Nanobody substitutions against a Nosema dynein light chain

This site posed a problem of mixed chemistry. It lay mostly on loops, where the target's nonpolar and aromatic side chains sat among charged residues and exposed backbone. A binder had to cover the greasy parts without burying polar groups unpaired.

The target was dynein light chain from Nosema: MSDAQSVKEDKKESKEEPKNDEPVIEFDKSKKFPEEIKEEVRKALLPMLSKPSPTTISKNLVSMLNKKFGNGWNVVTGGHFSGSFTYIEGFYTECKVKDLVISIFKIYIPQK

The starting binder was a 112-residue nanobody: EVQLVESGGGLVQAGGSLRLSCVASGINFGNSASAWYRQPPGNERDWVATIISGLTSYADSVKGRFTVSRDNAKNTLYLQMNSLEPEDTATYYCWDEPKAIWGQGTLVTVSS

Numbering ran sequentially along each chain, without an antibody scheme. Nothing was measured in the lab: the structures were predicted, and each effect was judged from how the modelled interface scored. Every mutant was built on and compared with the baseline, the best design up to that point. All substitutions were in the binder.

1. Leu55→Gln scored below the baseline. In CDR2, the leucine had rested against the target's Phe69 and Phe91. The binder took a different pose, with glutamine leaving Phe69, lying along target Lys32, Phe33, Pro34, Gly90 and Phe91, and hydrogen bonding to the backbone of Lys32 and Gly90. The new bonds apparently did not make up for losing a nonpolar fit against both rings.

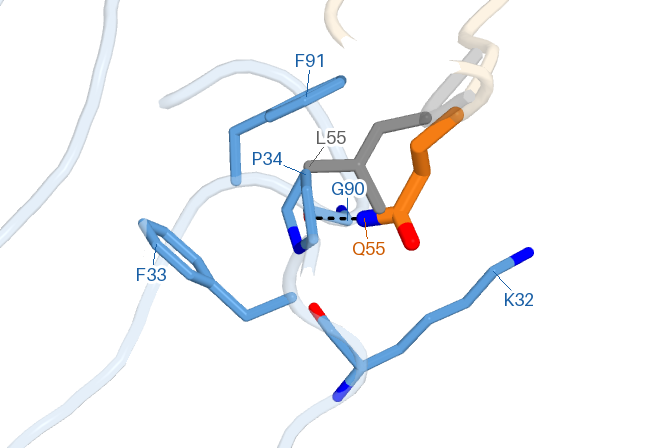
Leu55→Gln near target Lys32, Phe33, Pro34, Gly90 and Phe91, with the old binder laid onto the new pose, the old side chain gray, the new one orange and target residues blue. The close-ups each come from a single predicted structure, whose polar contacts are dashed; the description keeps to bonds found in a majority of the models.

2. Leu55→Glu/Tyr58→His/Pro98→Thr was computed to be unfavorable. Glu55 kept the target's Phe69 but exchanged Phe91 for Pro34, Glu36 and Ile37, putting one acid near another. In CDR3, Thr98 only grazed target Gln111, whereas proline had packed against Tyr108. Position 58 stayed marginal. Binder Glu97 gained a salt bridge to target Lys106, but the net loss could not be assigned to any one substitution.

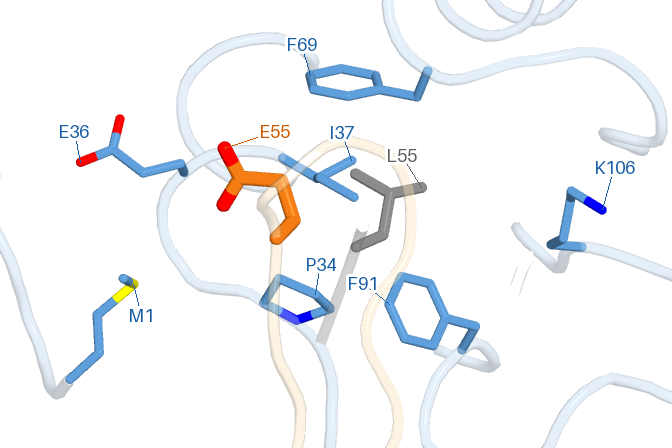
Leu55→Glu with target Pro34, Glu36, Ile37, Phe69, Phe91 and Lys106.

3. Thr50→Arg scored far below the baseline, and no reliable pose emerged. This CDR2 threonine had hydrogen bonded to the backbone of target Glu89 while touching Phe91. A long, charged side chain probably could not fit where a short hydroxyl-bearing one had done both jobs.

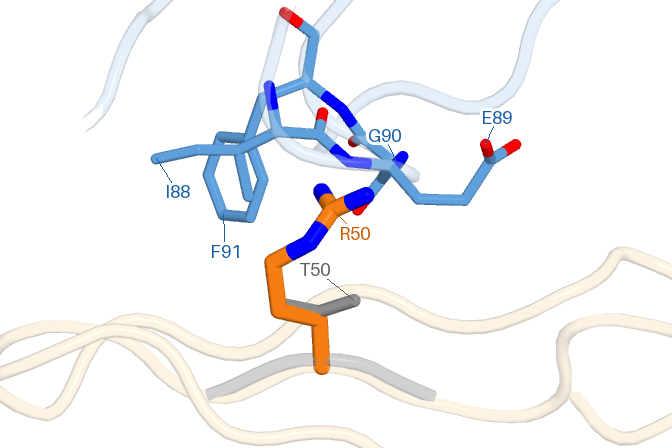
Thr50→Arg laid onto the earlier pose, beside target Ile88, Glu89, Gly90 and Phe91.

4. With Pro98→Asn, the score fell below the baseline. Asparagine hydrogen bonded to target Gln111 but gave up proline's contact with Tyr108. Binder Leu55 and Ser57 also came off target Phe91, although Leu55 gained other neighbors and Glu97 paired with Lys106. Polar gains again seemed poor compensation for lost aromatic packing.

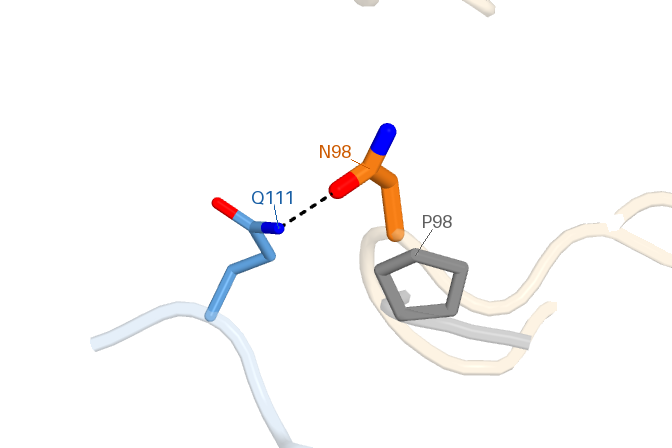
Pro98→Asn and target Gln111, with the old binder laid onto the new pose.

5. Ala33→Tyr was computed to be unfavorable. The CDR1 alanine had touched target Ile88. Tyrosine kept that contact, reached Tyr108 and hydrogen bonded to the backbone of Glu89. These additions did not explain the decline, though accommodating the ring may have carried a cost.

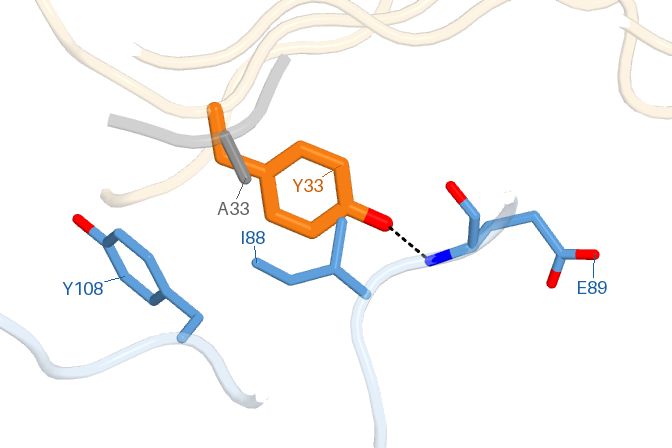
Ala33→Tyr with target Ile88, Glu89 and Tyr108.

6. Ala33→Leu scored far below the baseline. Leucine might have seemed a natural partner for target Ile88, yet the model could not place the binder with confidence. Its branched side chain may have crowded a spot that alanine's methyl group already filled.

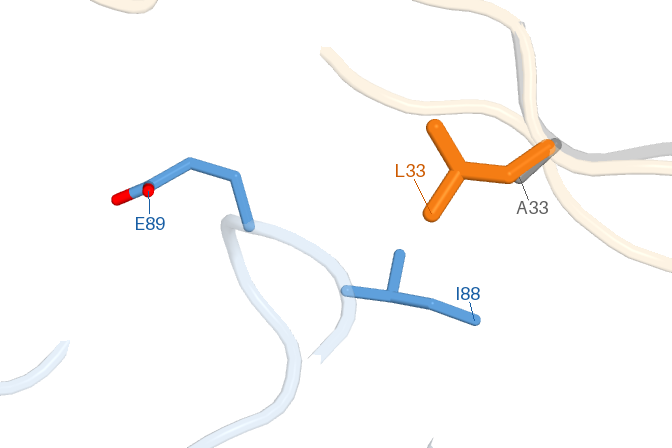
Ala33→Leu laid onto the earlier pose, near target Ile88 and Glu89.

7. Ala33→Gln was also computed to be strongly unfavorable, leaving the pose uncertain. Both polar and nonpolar extensions had now fared worse than alanine beside target Ile88, which suggested limited room. Size alone was not the explanation, since the larger tyrosine had cost less.

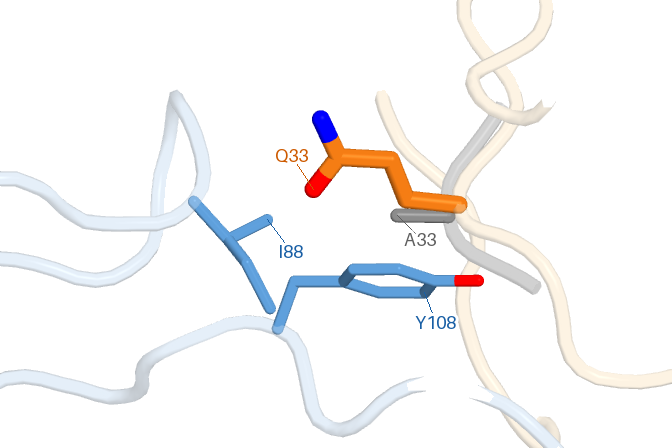
Ala33→Gln with target Ile88 and Tyr108.

8. Phe29→Leu scored above the baseline and was carried forward. Neither side chain at this CDR1 position made a persistent contact with the target. Nearby, the backbone of binder Asn31 gained a hydrogen bond to target Tyr108, so the smaller residue may have acted indirectly by letting the loop settle differently.

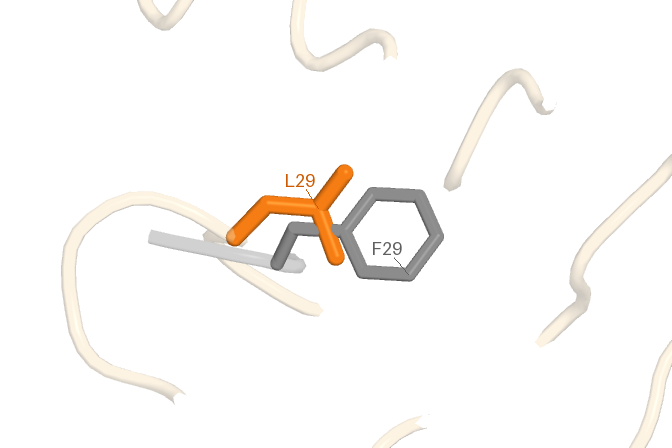
Phe29→Leu, with no target residue close enough to be drawn.

9. Pro98→Gly scored below the new baseline. A backbone-to-backbone hydrogen bond with target Gln111 replaced the packing on Tyr108, and the pose shifted. Binder Asn31 lost its bond to Tyr108, while Leu55 and Ser57 left target Phe91. As with asparagine, the effects reached CDR2, suggesting that the rigid proline ring helped seat the whole binder.

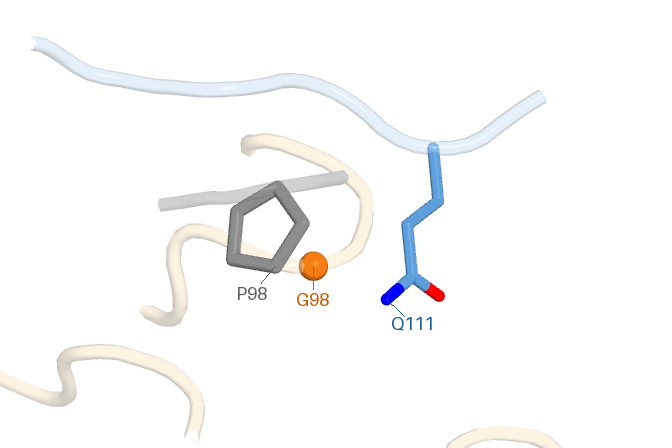
Pro98→Gly and target Gln111, with the old binder laid onto the new pose.

10. For Asn31→Asp/Ser32→Asn/Thr50→Pro, the computed effect was strongly unfavorable, with no dependable pose. Binder Asn31 had bonded to target Tyr108 through its backbone, and Ser32 had only brushed that residue. Proline lacked the hydroxyl available to Thr50 for bonding to target Glu89, making it a plausible cause, but the two CDR1 changes could also have contributed.

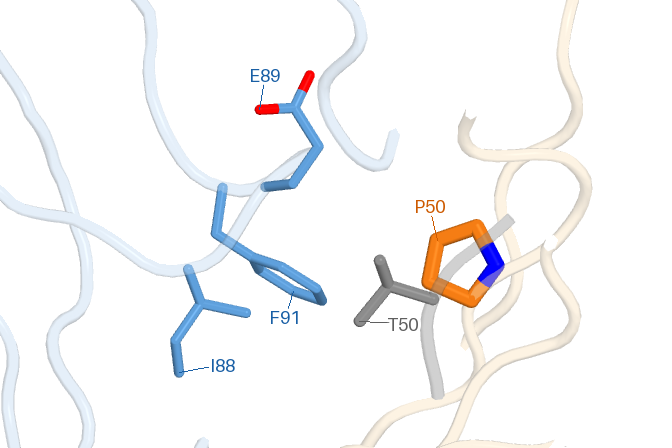
Thr50→Pro with target Ile88, Glu89 and Phe91.

11. Ser57→Met dropped the score far below the baseline and left the complex poorly defined. The CDR2 serine had nestled against target Pro34, Gly90 and Phe91, hydrogen bonding to the Gly90 backbone. Methionine was longer and had no hydroxyl, so it probably suited neither the space nor the polar partner.

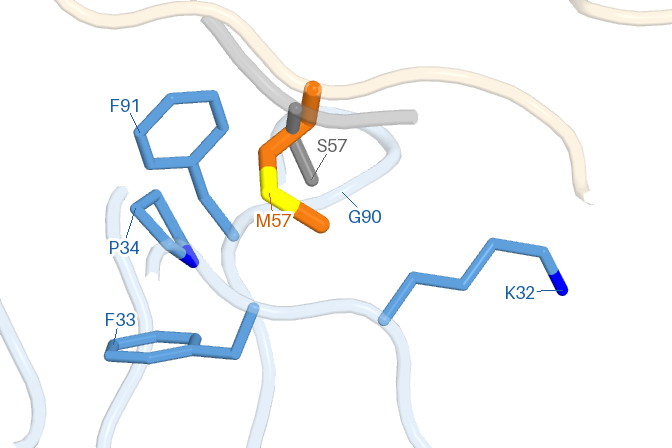
Ser57→Met with target Lys32, Phe33, Pro34, Gly90 and Phe91.

12. Tyr58→Trp was computed to be unfavorable. Both rings at this CDR2 position made only glancing contact with target Lys32, so the larger one added nothing. Binder Glu97 lost its packing against target Tyr108, but the local contacts offered no clear reason for the decline.

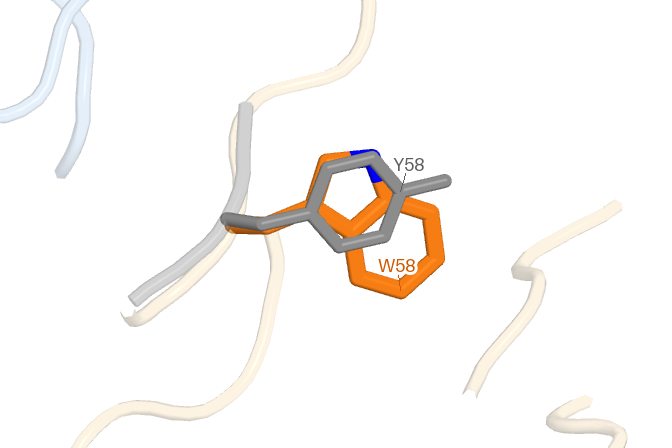
Tyr58→Trp, with no target residue near enough to be shown.

13. Ala33→Pro scored about level with the baseline and was not kept. Proline touched both target Ile88 and Tyr108, and binder Ile52 also reached Ile88, but Asn31 lost its backbone bond to Tyr108. The gains and the loss may have cancelled. That a compact ring was tolerated fitted the idea that this position preferred short side chains.

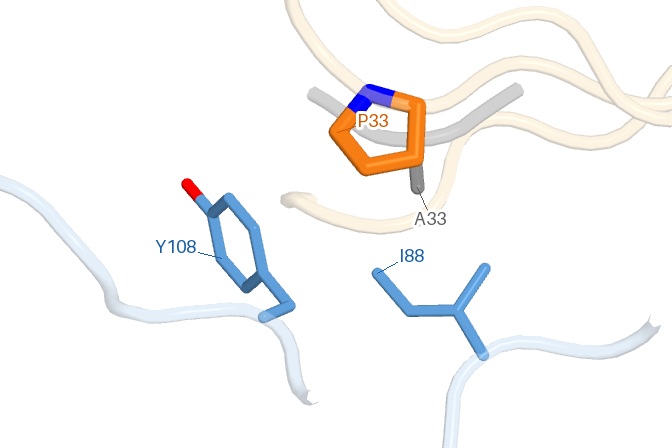
Ala33→Pro with target Ile88 and Tyr108.

14. Leu55→Ser scored far below the baseline, without a trustworthy pose. In this baseline, leucine had covered target Ile37, Phe69 and Phe91. Serine was probably too short and too polar for that hydrophobic patch, in keeping with the earlier result for glutamine.

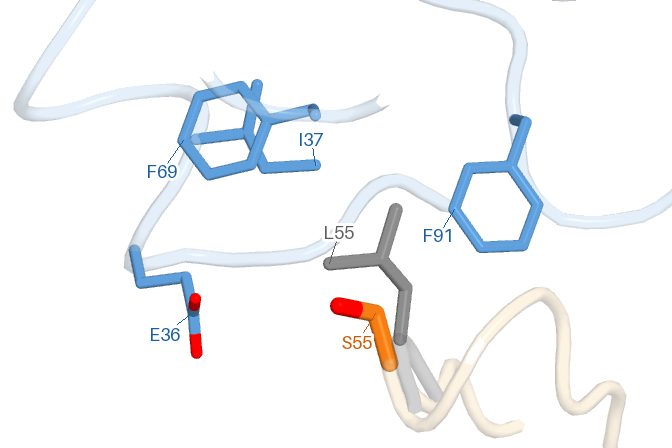
Leu55→Ser laid onto the earlier pose, near target Glu36, Ile37, Phe69 and Phe91.

15. Glu97→Gln was computed to be favorable and joined Leu29 in the baseline. The CDR3 glutamate had leaned on target Tyr108, whereas glutamine hydrogen bonded to the backbone of Tyr87 and Glu89. An amide can donate hydrogen bonds to backbone carbonyls and a carboxylate cannot, which likely explained the gain. Binder Ile52 also picked up target Ile88, and Leu55 traded Ile37 for Lys106.

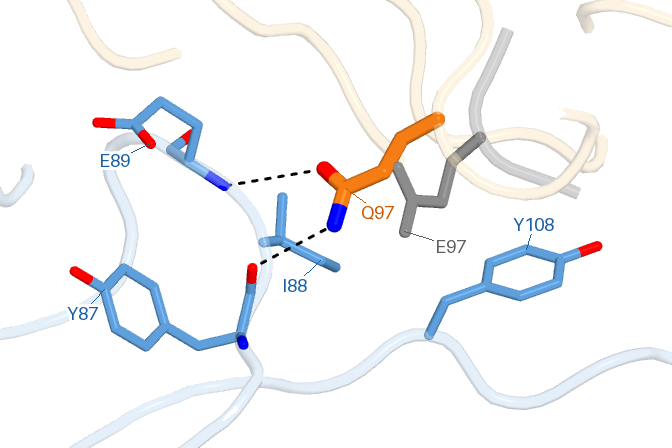
Glu97→Gln with target Tyr87, Ile88, Glu89 and Tyr108.

16. Asn31→Arg left the score essentially unchanged, and asparagine stayed. The backbone bond from this CDR1 position to target Tyr108 survived, as might be expected of a main-chain contact. Arginine also lay against target Gln111 and bonded to the backbone of Lys112, but these contacts at the presumably mobile chain end brought no computed benefit.

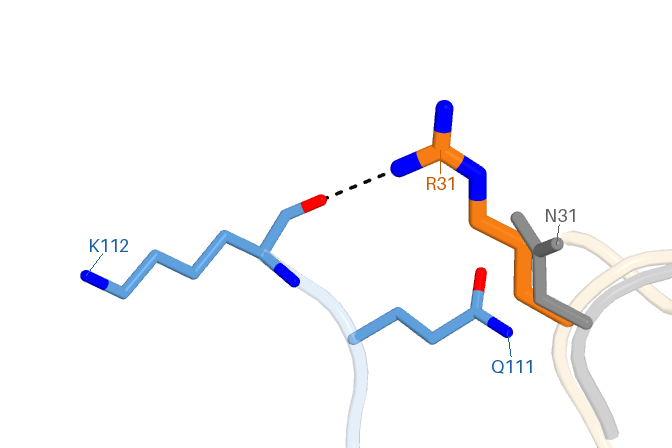
Asn31→Arg with target Gln111 and Lys112.

17. Ser32→Lys/Leu55→Met/Thr56→Val scored far below the baseline, and its placement was unreliable. Binder Ser32 and Thr56 had been only fringe contacts, whereas Leu55 had packed against target Phe69, Phe91 and Lys106. Methionine preserved the nonpolar character but not the branched shape. That may have mattered, though the added lysine or the valine could equally have been responsible.

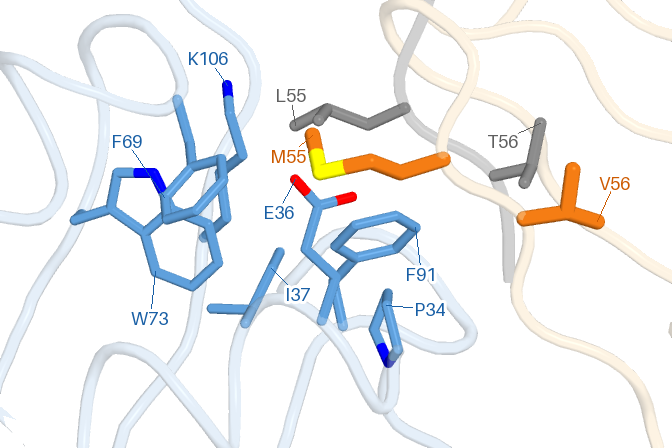
Leu55→Met and Thr56→Val with target Pro34, Glu36, Ile37, Phe69, Trp73, Phe91 and Lys106.

18. Ile52→Val/Ser53→Gly/Gly54→Arg scored above the baseline, and all three CDR2 substitutions were kept. Valine retained isoleucine's contacts with target Ile88, Phe91 and Lys106. Positions 53 and 54 had no lasting target contact before or after. The contacts therefore did not explain the gain; moving the glycine may have eased the loop's turn, but no substitution was tested alone.

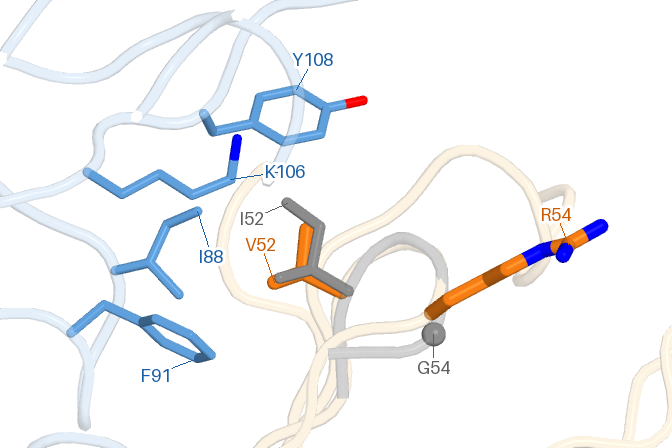
Ile52→Val and Gly54→Arg with target Ile88, Phe91, Lys106 and Tyr108.

19. Gln97→Met was computed to be strongly unfavorable and gave no convincing pose, so glutamine remained. Methionine had a similar length but could not reproduce the amide's hydrogen bonds to the backbone of target Tyr87 and Glu89. Together with the glutamate comparison, this suggested that the position needed a hydrogen bond donor.

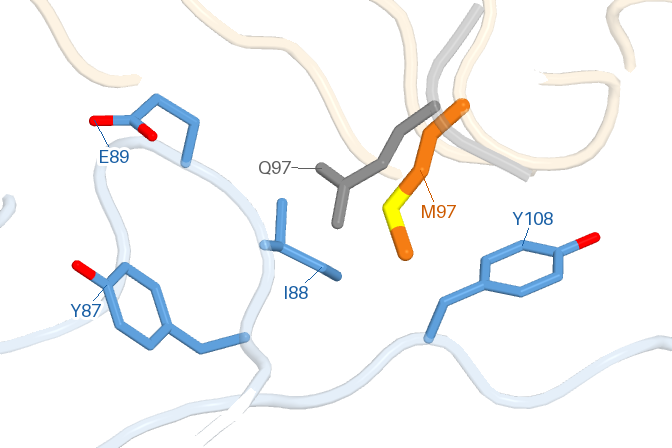
Gln97→Met laid onto the earlier pose, near target Tyr87, Ile88, Glu89 and Tyr108.

The best design overall was mutant 18, carrying Phe29→Leu/Ile52→Val/Ser53→Gly/Gly54→Arg/Glu97→Gln. It scored far above the starting nanobody, and its interface was predicted with confidence, although whether it really binds remained unknown.

The final sequence was: EVQLVESGGGLVQAGGSLRLSCVASGINLGNSASAWYRQPPGNERDWVATIVGRLTSYADSVKGRFTVSRDNAKNTLYLQMNSLEPEDTATYYCWDQPKAIWGQGTLVTVSS

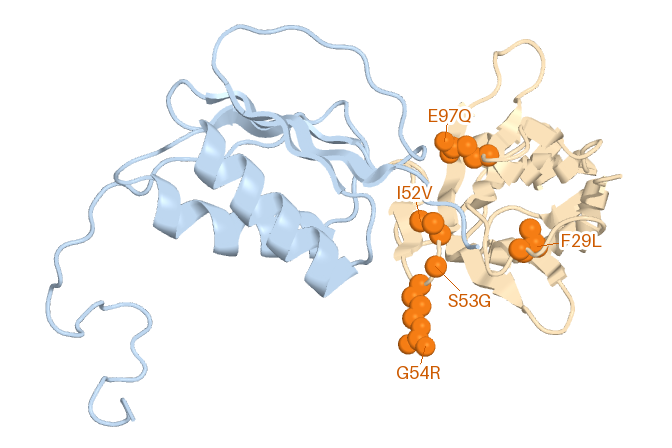
The whole final complex, with the target pale blue, the binder pale orange and the side chains that differ from the start as orange spheres.

The predictions favored a binder that paired with the target's backbone from Tyr87 to Gly90 while covering the nonpolar surface around it. The pairing came from a neutral amide at binder position 97 and small hydroxyl-bearing residues at 50 and 57. The cover came from Leu55 against target Phe69 and Phe91, valine or isoleucine at 52 against Phe91 and Ile88, a compact alanine or proline at 33 against Ile88, and Pro98 against Tyr108. The backbone of binder residue 31 also bonded to Tyr108, with either asparagine or arginine there. In the framework, Trp47 packed against target Lys32, Glu89 and Gly90, and Asp60 formed a salt bridge with Lys32, though neither was varied.

The predictions disfavored longer side chains at binder positions 33, 50 and 57, polar ones at 55, an acidic or nonpolar one at 97, and giving up Pro98 for contacts with target Gln111. Extra contacts did not by themselves raise the score, while leucine at 29, away from the target, did, which suggested that loop shape mattered as well.